# Minibinder design against the phosphatase NudJ

Target, NudJ from Gammaproteobacteria: MVTPDNWHPHVTVAALVERDGQFLLVEEWSRGRRVFNQPAGHVEPCETLIEACRRETLEETGWRVEPTAVLAVQRWHRPYSQHTYFRTVLIAEALEEKANAELDSDIIQAHWMSYDDIIRARASLRSPLVESTVATYLDGQCYPLSLLQDWG

Starting binder, 68 residues: MSLEELSRMYLEEVIAEVRRALRTYSAEELIEELRRLLREVNASPDDYPNVKYAIKLLRRYQRQKAAQ

Computed backbone of the complex, before any changes:
């Protein structure tokens, strides 16, 4: 296998946000179909993982959230592509919804979905990580935020 | 800027390129050009993560400018 000249992995975060048995998901367009994912995106220069999680969730859903624990670090290699993602999933508390949030045209809307809703929508999940992430949370996995150390 | 050029960039370089382009073009013009390039190759932003990110930066710029 030949590595492209400037290949690099994507460093991303995702938010696992649960409220009253429902999970915060984003419905978005992908290749002409509607898919669901956790709020997620790239870590930007000079951001901590916690900062990126707050920003992405606010931008994609209009919700302010506060990370409280680490759920997992996931490696996802997108099939038939050069793209590998390292996705840090933070468990976060929903604080408030910002009024009149303007979302990207590729983001249709945010949803609060039960686990049963997510399973029924399995064929429309962006990746197998969406369902497995919720299942991992429901199994009780969490690590303290001190797992994340910011040295700069 | 082209899809190929953006795809070779690190994230910090994408940020700088978007800032440079905004000195000449509006965010709306740049978003439409990036979407046009994706349509030309029958691709979604998911196939070009740096392009998807560039569009996100441009939308952030629009929101910040509207708030002034």
């Amino acid at each position: 296998m030949v590595t492209p000249d400037n290949w690099h992995p994507h460093v991303t975060v995702a938010a696992l946000v649960e409220r009253d048995g429902q999970f915060l998901l984003v419905e978005e367009w992908s290749r002409g179909r509607r898919v669901f994912n956790q709020p997620a995106g790239h870590v930007e220069p000079c951001e901590t993982l916690i900062e990126a999680c707050r920003r992405e969730t606010l931008e994609e859903t209009g919700w302010r959230v506060e990370p409280t624990a680490v759920l997992a670090v996931q490696r996802w290699h997108r099939p038939y592509s050069q793209h590998t993602y390292f996705r840090t999933v933070l468990i976060a508390e929903a604080l408030e919804e910002k009024a009149n949030a303007e979302l990207d045209s590729d983001i249709i809307q945010a949803h609060w979905m039960s686990y049963d809703d997510i399973i029924r929508a399995r064929a429309s999940l962006r990746s197998p990580l969406v369902e497995s992430t919720v299942a991992t949370y429901l199994d009780g996995q969490c690590y303290p935020l001190s797992l994340l150390q910011d040295w700069g | 800027m082209s899809l190929e050029e953006l795809s070779r960039m690190y994230l910090e370089e994408v940020i700088a390129e978007v800032r440079r382009a905004l000195r000449t073009y509006s965010a709306e013009e740049l978003i439409e050009e990036l979407r046009r390039l994706l349509r030309e190759v029958n691709a979604s932003p998911d196939d070009y993560p740096n392009v998807k990110y560039a569009i996100k930066l441009l939308r952030r710029y629009q929101r910040q400018k509207a708030a002034q």

The site on the target includes an acidic helix (E56, E59, E60), strand residues such as H10, E28, H42 and Y85, and loops carrying R31, P45, R78, D104–D106 and R126. All structures and binding effects here are model predictions, and experiments might show something different.

Every mutation is in the binder, and each variant is built on and compared with the running best, initially the starting design.

## The binder's loop and helix 4

The first variant combines D47H, P49Q and R59Y. Loop residue D47 forms salt bridges with target R31 and R78, while in helix 4, P49 rests on target H10 and H83 and R59 pairs with target D104. The combination is expected to hurt. The model cannot place it reliably, perhaps because charge pairs disappear at two separate patches.

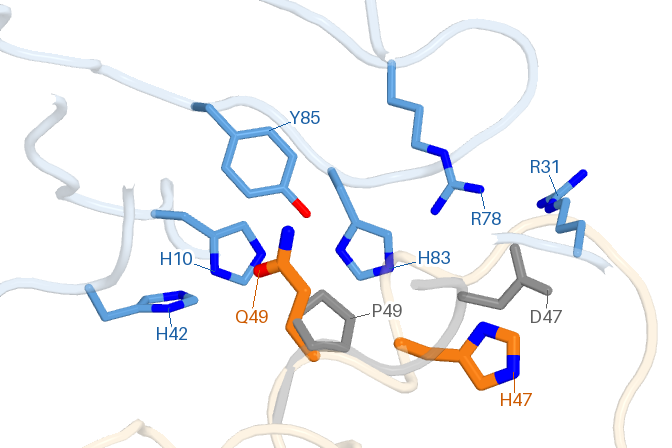
P49Q and D47H laid onto the earlier pose near target H10, R31, R78 and H83, with old side chains gray, new ones orange and target residues blue. Here and below, any dashes link polar atoms that lie close in one sampled model; a bond that most other predictions lack is treated as absent in the text.

Next come I15Q, P49T, I55R and K56R. I15 touches target P45, P49 meets target H10 and H83, I55 has no lasting partner, and K56 pairs with target E56 and E60. This variant comes out behind in the prediction, with no dependable pose. Replacing nonpolar contacts with polar groups may outweigh keeping the charge at 56.

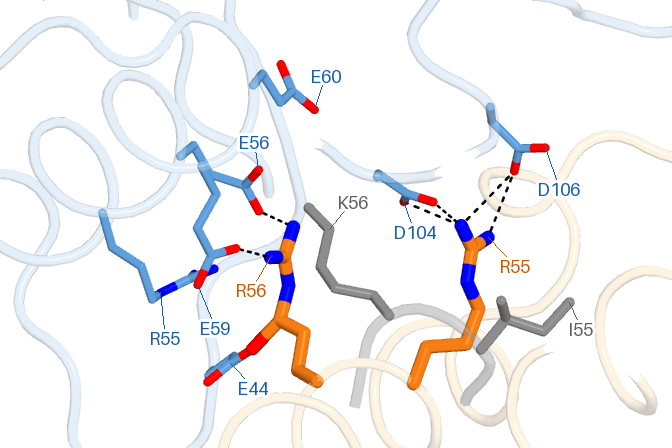
K56R and I55R near target R55, E56, E59 and E60.

R35A, P49S and K52Q alter a hydrogen bond donor to target S105, the proline against target H10 and H83, and a salt bridge partner of target E28. The result is a poorer predicted binder whose placement is uncertain. All three P49 replacements so far accompany losses, but none is tested alone.

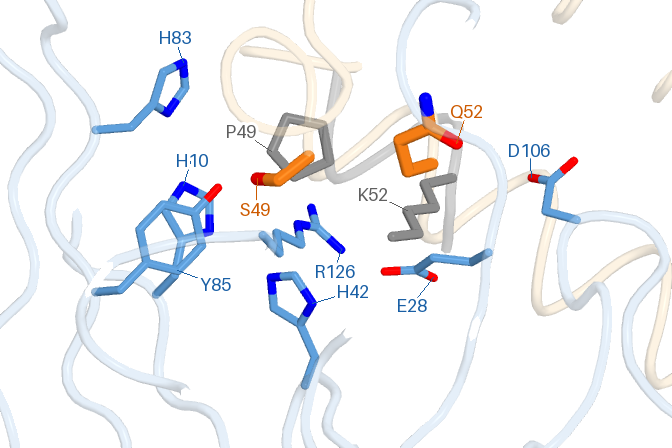
P49S and K52Q near target H10, E28 and H83.

Another variant joins D46S, K52Q, Y53W and I55T. D46 bonds to target S30, R78 and R126, K52 pairs with target E28, Y53 hydrogen bonds to target E44, and I55 has no regular contact. Binding is less likely, by the model, and no clear pose emerges. Neutralizing two salt bridge partners is a plausible cause.

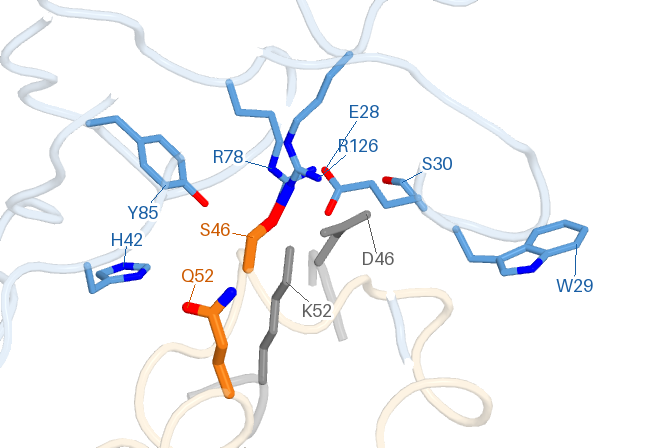
D46S and K52Q near target E28, S30, R78 and R126.

D47F, I55M and R63L change the aspartate between target R31 and R78, the unengaged isoleucine, and the arginine paired with target E59. Together they are predicted to be deleterious. The binding position is unresolved, possibly because hydrophobic side chains cannot satisfy those charged partners.

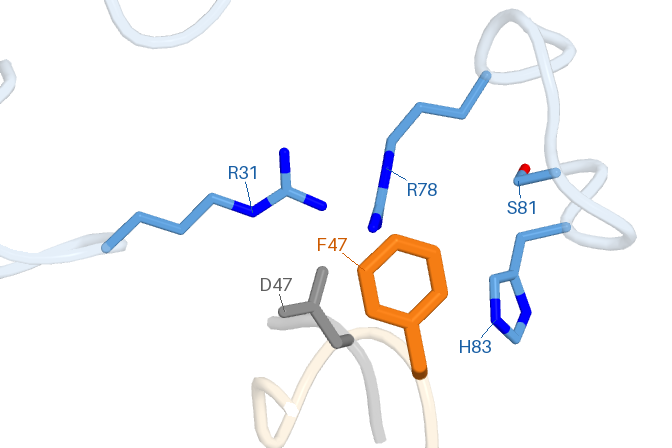
D47F near target R31, R78 and H83.

## The flanking helices

I15Y, R35A, P45Q and Y53N span much of the binder. I15 in helix 2 leans on target P45, R35 in helix 3 bonds to target S105, and Y53 lies against target E44; the binder's own P45 has no steady partner. The set is expected to hurt. Without a trustworthy pose, the cause stays open.

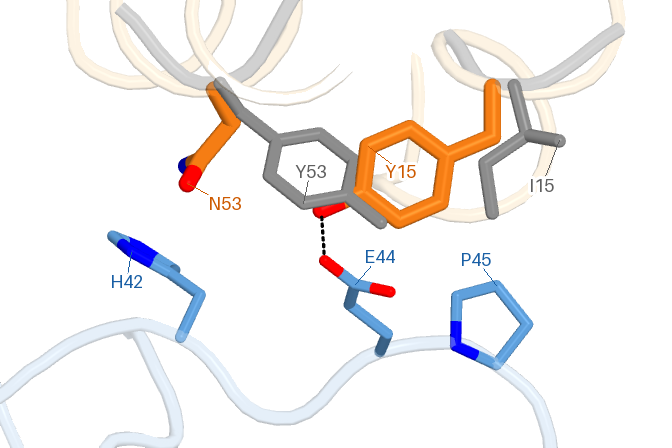
I15Y and Y53N near target H42, E44 and P45.

R8L and M9N change residues that only graze target N6 and H8. They come with D46Y and D47F, at the aspartates facing target R31, R78 and R126. The variant falls behind in the prediction and cannot be placed with confidence. Removing both acids from an arginine-rich patch may be responsible.

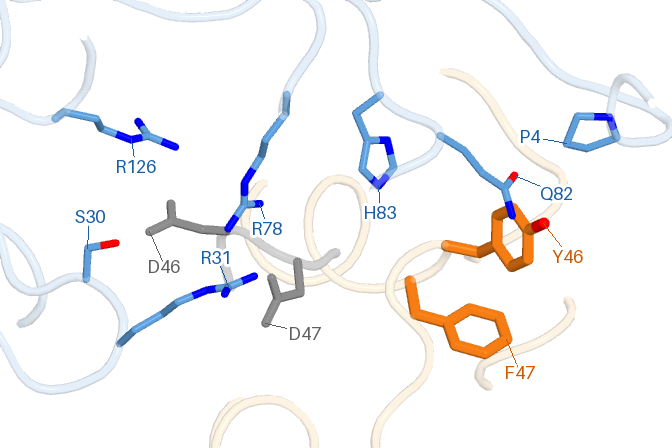
D46Y and D47F laid onto the earlier pose near target R31, R78 and R126.

A66H alone changes a residue near the end of helix 4 with no consistent target contact. It is predicted to be neutral and is not carried forward. The histidine just brushes target E102, probably too lightly to matter.

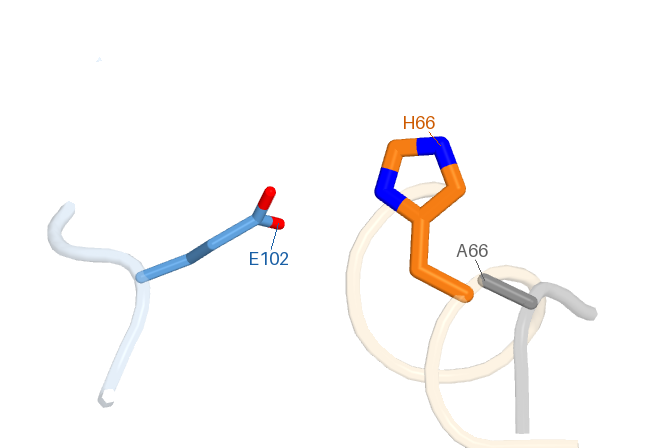
A66H near target E102.

In R8G, Y10T, L11R and R35K, the original residues skim target N6, rest on target H8 and H42, and bond to target S105, respectively. This is a poorer predicted binder, lacking a reliable pose. Losing the aromatic and hydrophobic contacts beside the histidines could explain it.

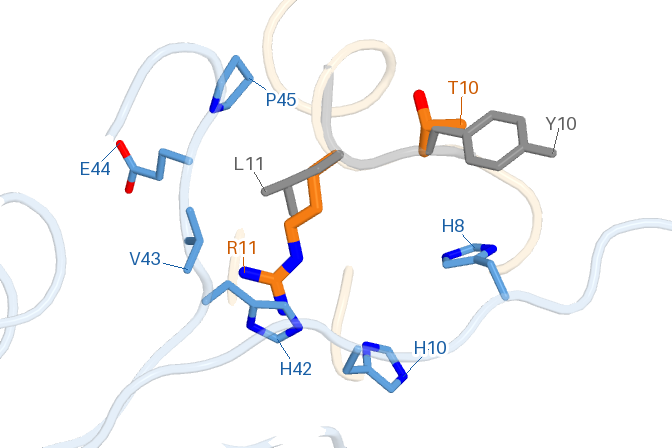
L11R and Y10T laid onto the earlier pose near target H8, H10 and H42.

## The target's strands and the loop around S105

R35K, D46W and R59D come next. R35 bonds to target S105, D46 to target S30, R78 and R126, and R59 pairs with target D104 while touching S105. The variant comes out ahead in the prediction and becomes the running best.

W46 lies against target W76, R78, Y85 and R126, with hydrogen bonds to target E28 and Y85. K35 and D59 both bond to target S105, including its backbone, and binder K52 and K56 gain salt bridges to target D106 and D104. Burying the large indole ring and gripping S105 may outweigh placing D59 near those same target acids, though the contributions cannot be separated.

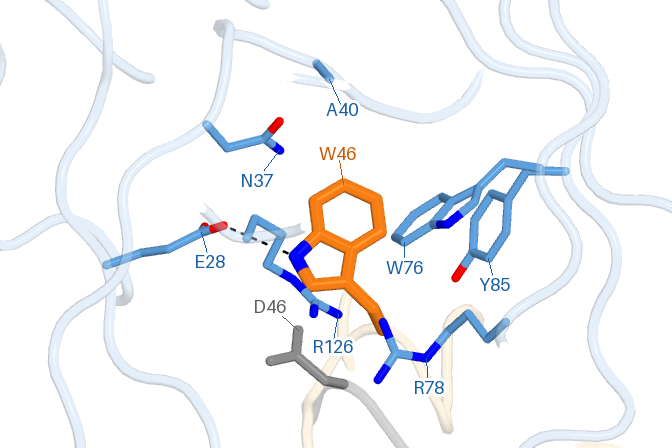
D46W among target E28, W76, R78, Y85 and R126.

K35R, W46D and D59R reverse those mutations, at the tryptophan against target Y85 and the pair holding target S105. A16R is added at a position without a regular partner. The variant is less likely to bind, by the model. D46 resumes its polar contacts, R16 finds no lasting partner, and the bonds to the target S105 backbone vanish. This supports the earlier trio as a group.

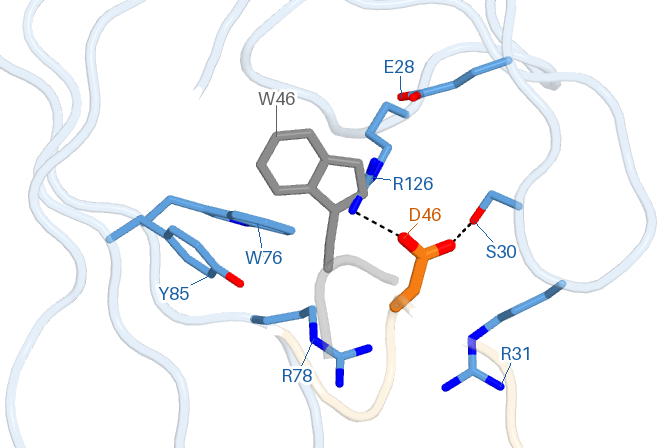
W46D near target S30, R78, Y85 and R126.

P45I, D59E and R60Y alter a loop proline that grazes target W29 and S30, the aspartate on target S105, and an arginine paired with target E44 and E59. They are predicted to be strongly deleterious, and the pose becomes uncertain. Tyrosine cannot replace the salt bridges, and the longer glutamate may fit S105 poorly.

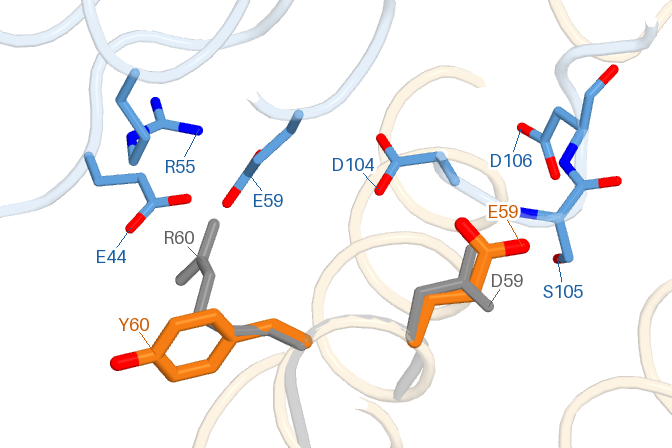
D59E and R60Y laid onto the earlier pose near target E44, E59, D104 and S105.

S44D is a single mutation in the loop, where serine hydrogen bonds to target S30 and touches target R31. It gives a much better predicted binder and is carried forward as the running best.

D44 stays against target R31 and forms a salt bridge with target R126, the arginine that binder D46 originally paired with. W46 gains contact with target T12 and A40, and L11 with target P45, while R8 and Y10 lose contacts with target N6 and H8. The acid probably suits this basic patch and may help seat the tryptophan.

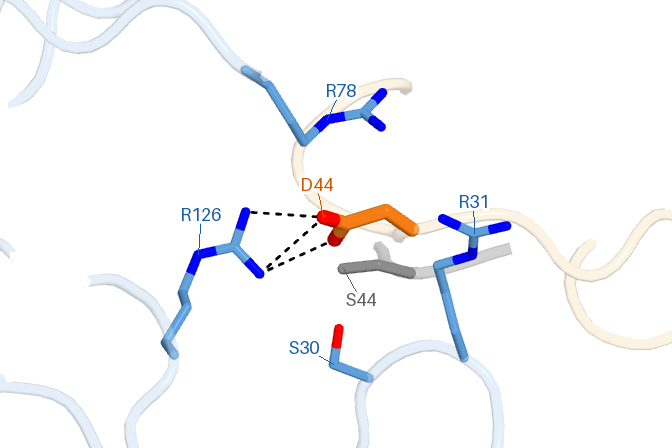
S44D near target S30, R31, R78 and R126.

## The tryptophan pocket and the acidic face

K35G, W46M, K52E and D59Y affect both residues holding target S105, the tryptophan now among target T12, A40–H42 and Y85, and the lysine paired with target D106. They are expected to hurt greatly, and no convincing pose results. Methionine lacks the indole's breadth and hydrogen bond donor, while E52 could repel target D106.

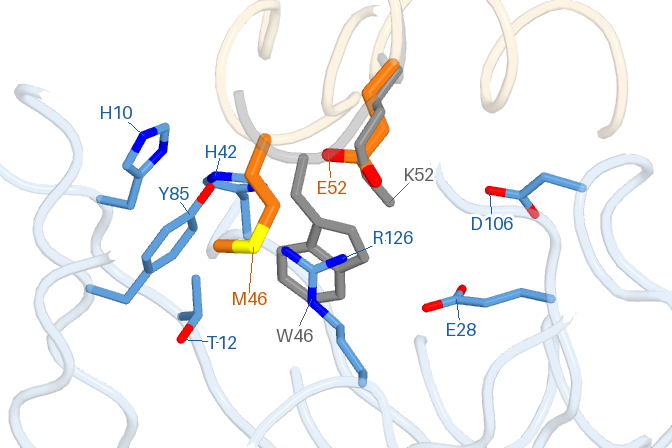
W46M and K52E laid onto the earlier pose near target T12, E28, Y85 and D106.

The following variant carries L11R, K35R, Y53E and R60Q. L11 touches target P45, K35 holds the target S105 backbone, Y53 lies against target E44, and R60 pairs with target E44 and E59. It comes out far behind in the prediction.

R35 gains a salt bridge to target D106, but R11 only brushes target E44, E53 puts a like charge beside it, and Q60 has no stable partner. Binder K56 also loses target E56 and E60. Poorer charge matching along the acidic face is a likely reason.

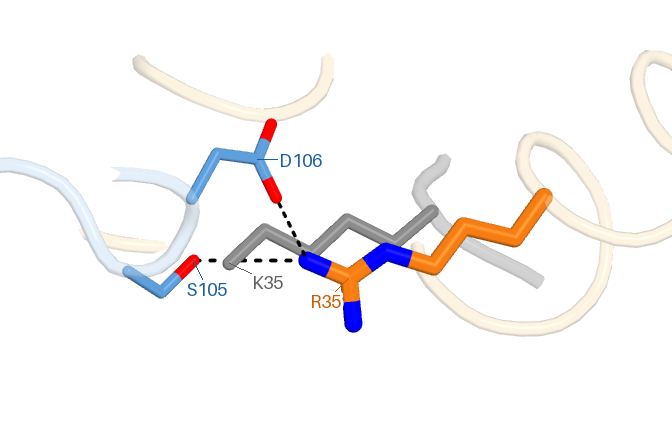
K35R near target S105 and D106.

A43W, W46Y, P49S and K56D change a light contact with target R31, the pocket tryptophan, the proline on target H10 and H42, and a lysine paired with target E56, E59, E60 and D104. Binding is far less likely, by the model, which cannot settle on a pose. Reversing a charge within that acidic cluster may be costly, as may the smaller ring at 46.

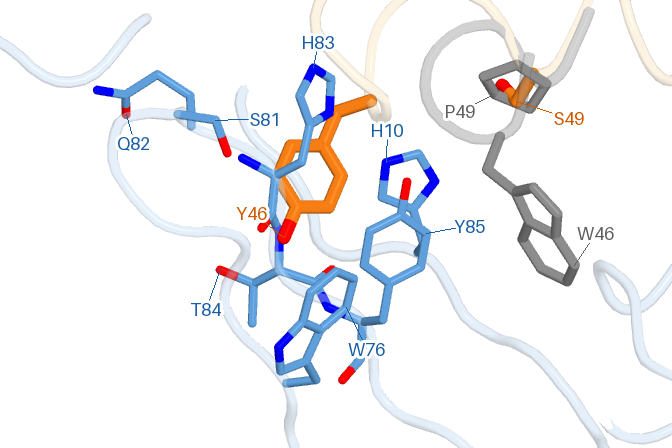
W46Y and P49S laid onto the earlier pose near target H10, W76, H83 and Y85.

## Helix 2 and target P45

L11H alone replaces the leucine resting on target P45. It is predicted to be deleterious. H11 keeps no regular contact, and W46 loses target T12, G41 and H42, although binder A43 and D47 gain hydrogen bonds. A nonpolar contact at 11 may help keep the tryptophan seated.

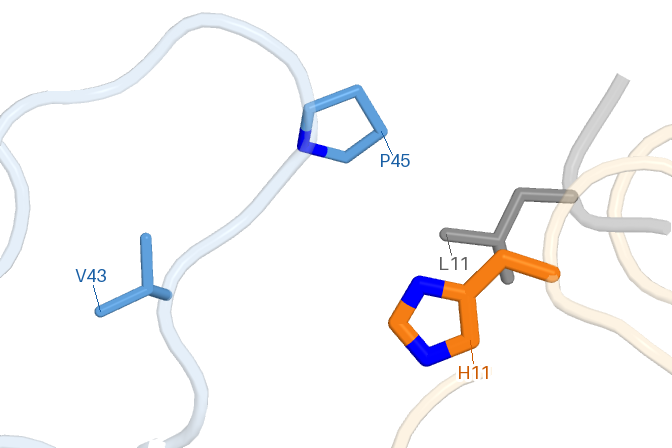
L11H near target V43 and P45.

L11P, N42G and W46D change the residues against target P45, target R31 and the pocket beside target Y85. The result is a much poorer predicted binder with no reliable placement. Exchanging the large ring for a small acid is a reasonable suspect, but is not isolated.

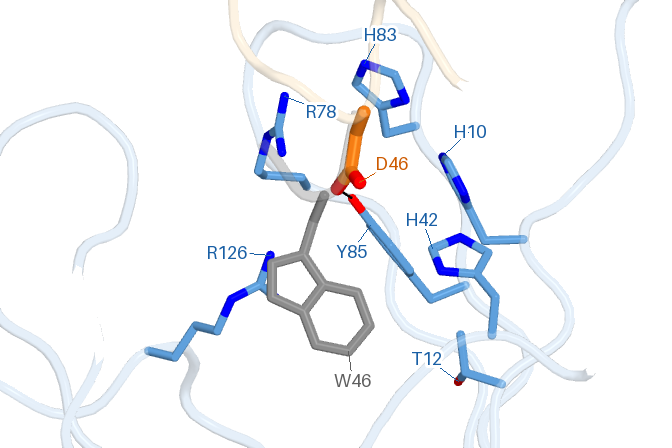
W46D near target T12, H42, Y85 and R126.

L11P also appears with E12W, I15K and E32A. Of the original residues, only L11 has a steady partner, target P45. This combination is predicted to be beneficial and becomes the running best. P11 keeps that contact and Y53 now also reaches target P45, while W12, K15 and A32 make no lasting contacts. These small changes do not clearly explain the gain, but proline is evidently tolerated at 11 in this setting.

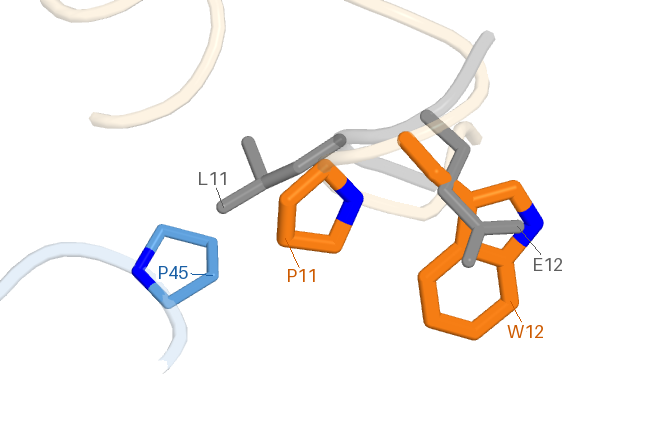
L11P and E12W near target P45.

## The whole interface

That last variant is the best overall, a far better predicted binder than the start, with a confidently modelled interface. It carries L11P, E12W, I15K, E32A, R35K, S44D, D46W and R59D.

Final binder: MSLEELSRMYPWEVKAEVRRALRTYSAEELIAELKRLLREVNADPWDYPNVKYAIKLLDRYQRQKAAQ

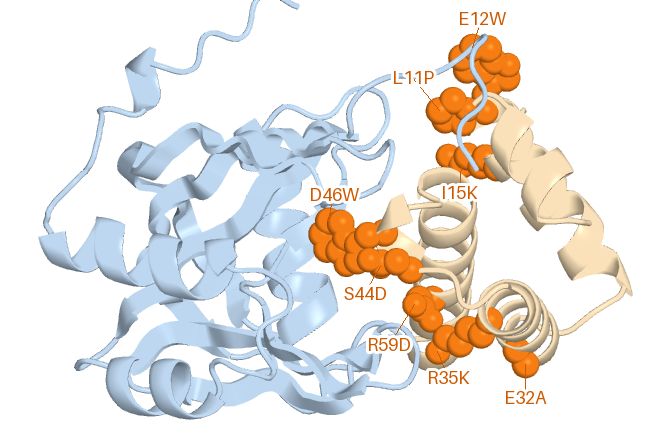
The final complex, with the target pale blue, the binder pale orange and side chains that differ from the start as orange spheres.

The predictions favor a loop with tryptophan at binder position 46, covering target T12, A40–H42 and Y85 and bonding to target E28. Acids flank it: D44 faces target R126, and D47 faces target R78. Of these, only the benefit of D44 is shown by a single mutation.

Along helix 4, they favor positive side chains at 56, 60 and 63 for the target's acidic face. Binder K35 and D59 suit target S105 through hydrogen bonds, so net charge alone is an incomplete guide. Binder P49 rests on target H10 and H42, while Y53 and a nonpolar residue at 11 cover target P45.

The predictions argue against histidine at 11 and, with less certainty because the mutations come in groups, against replacing W46 or P49, removing the acid at 47, placing acids at 52, 53 or 56, or neutralizing R60.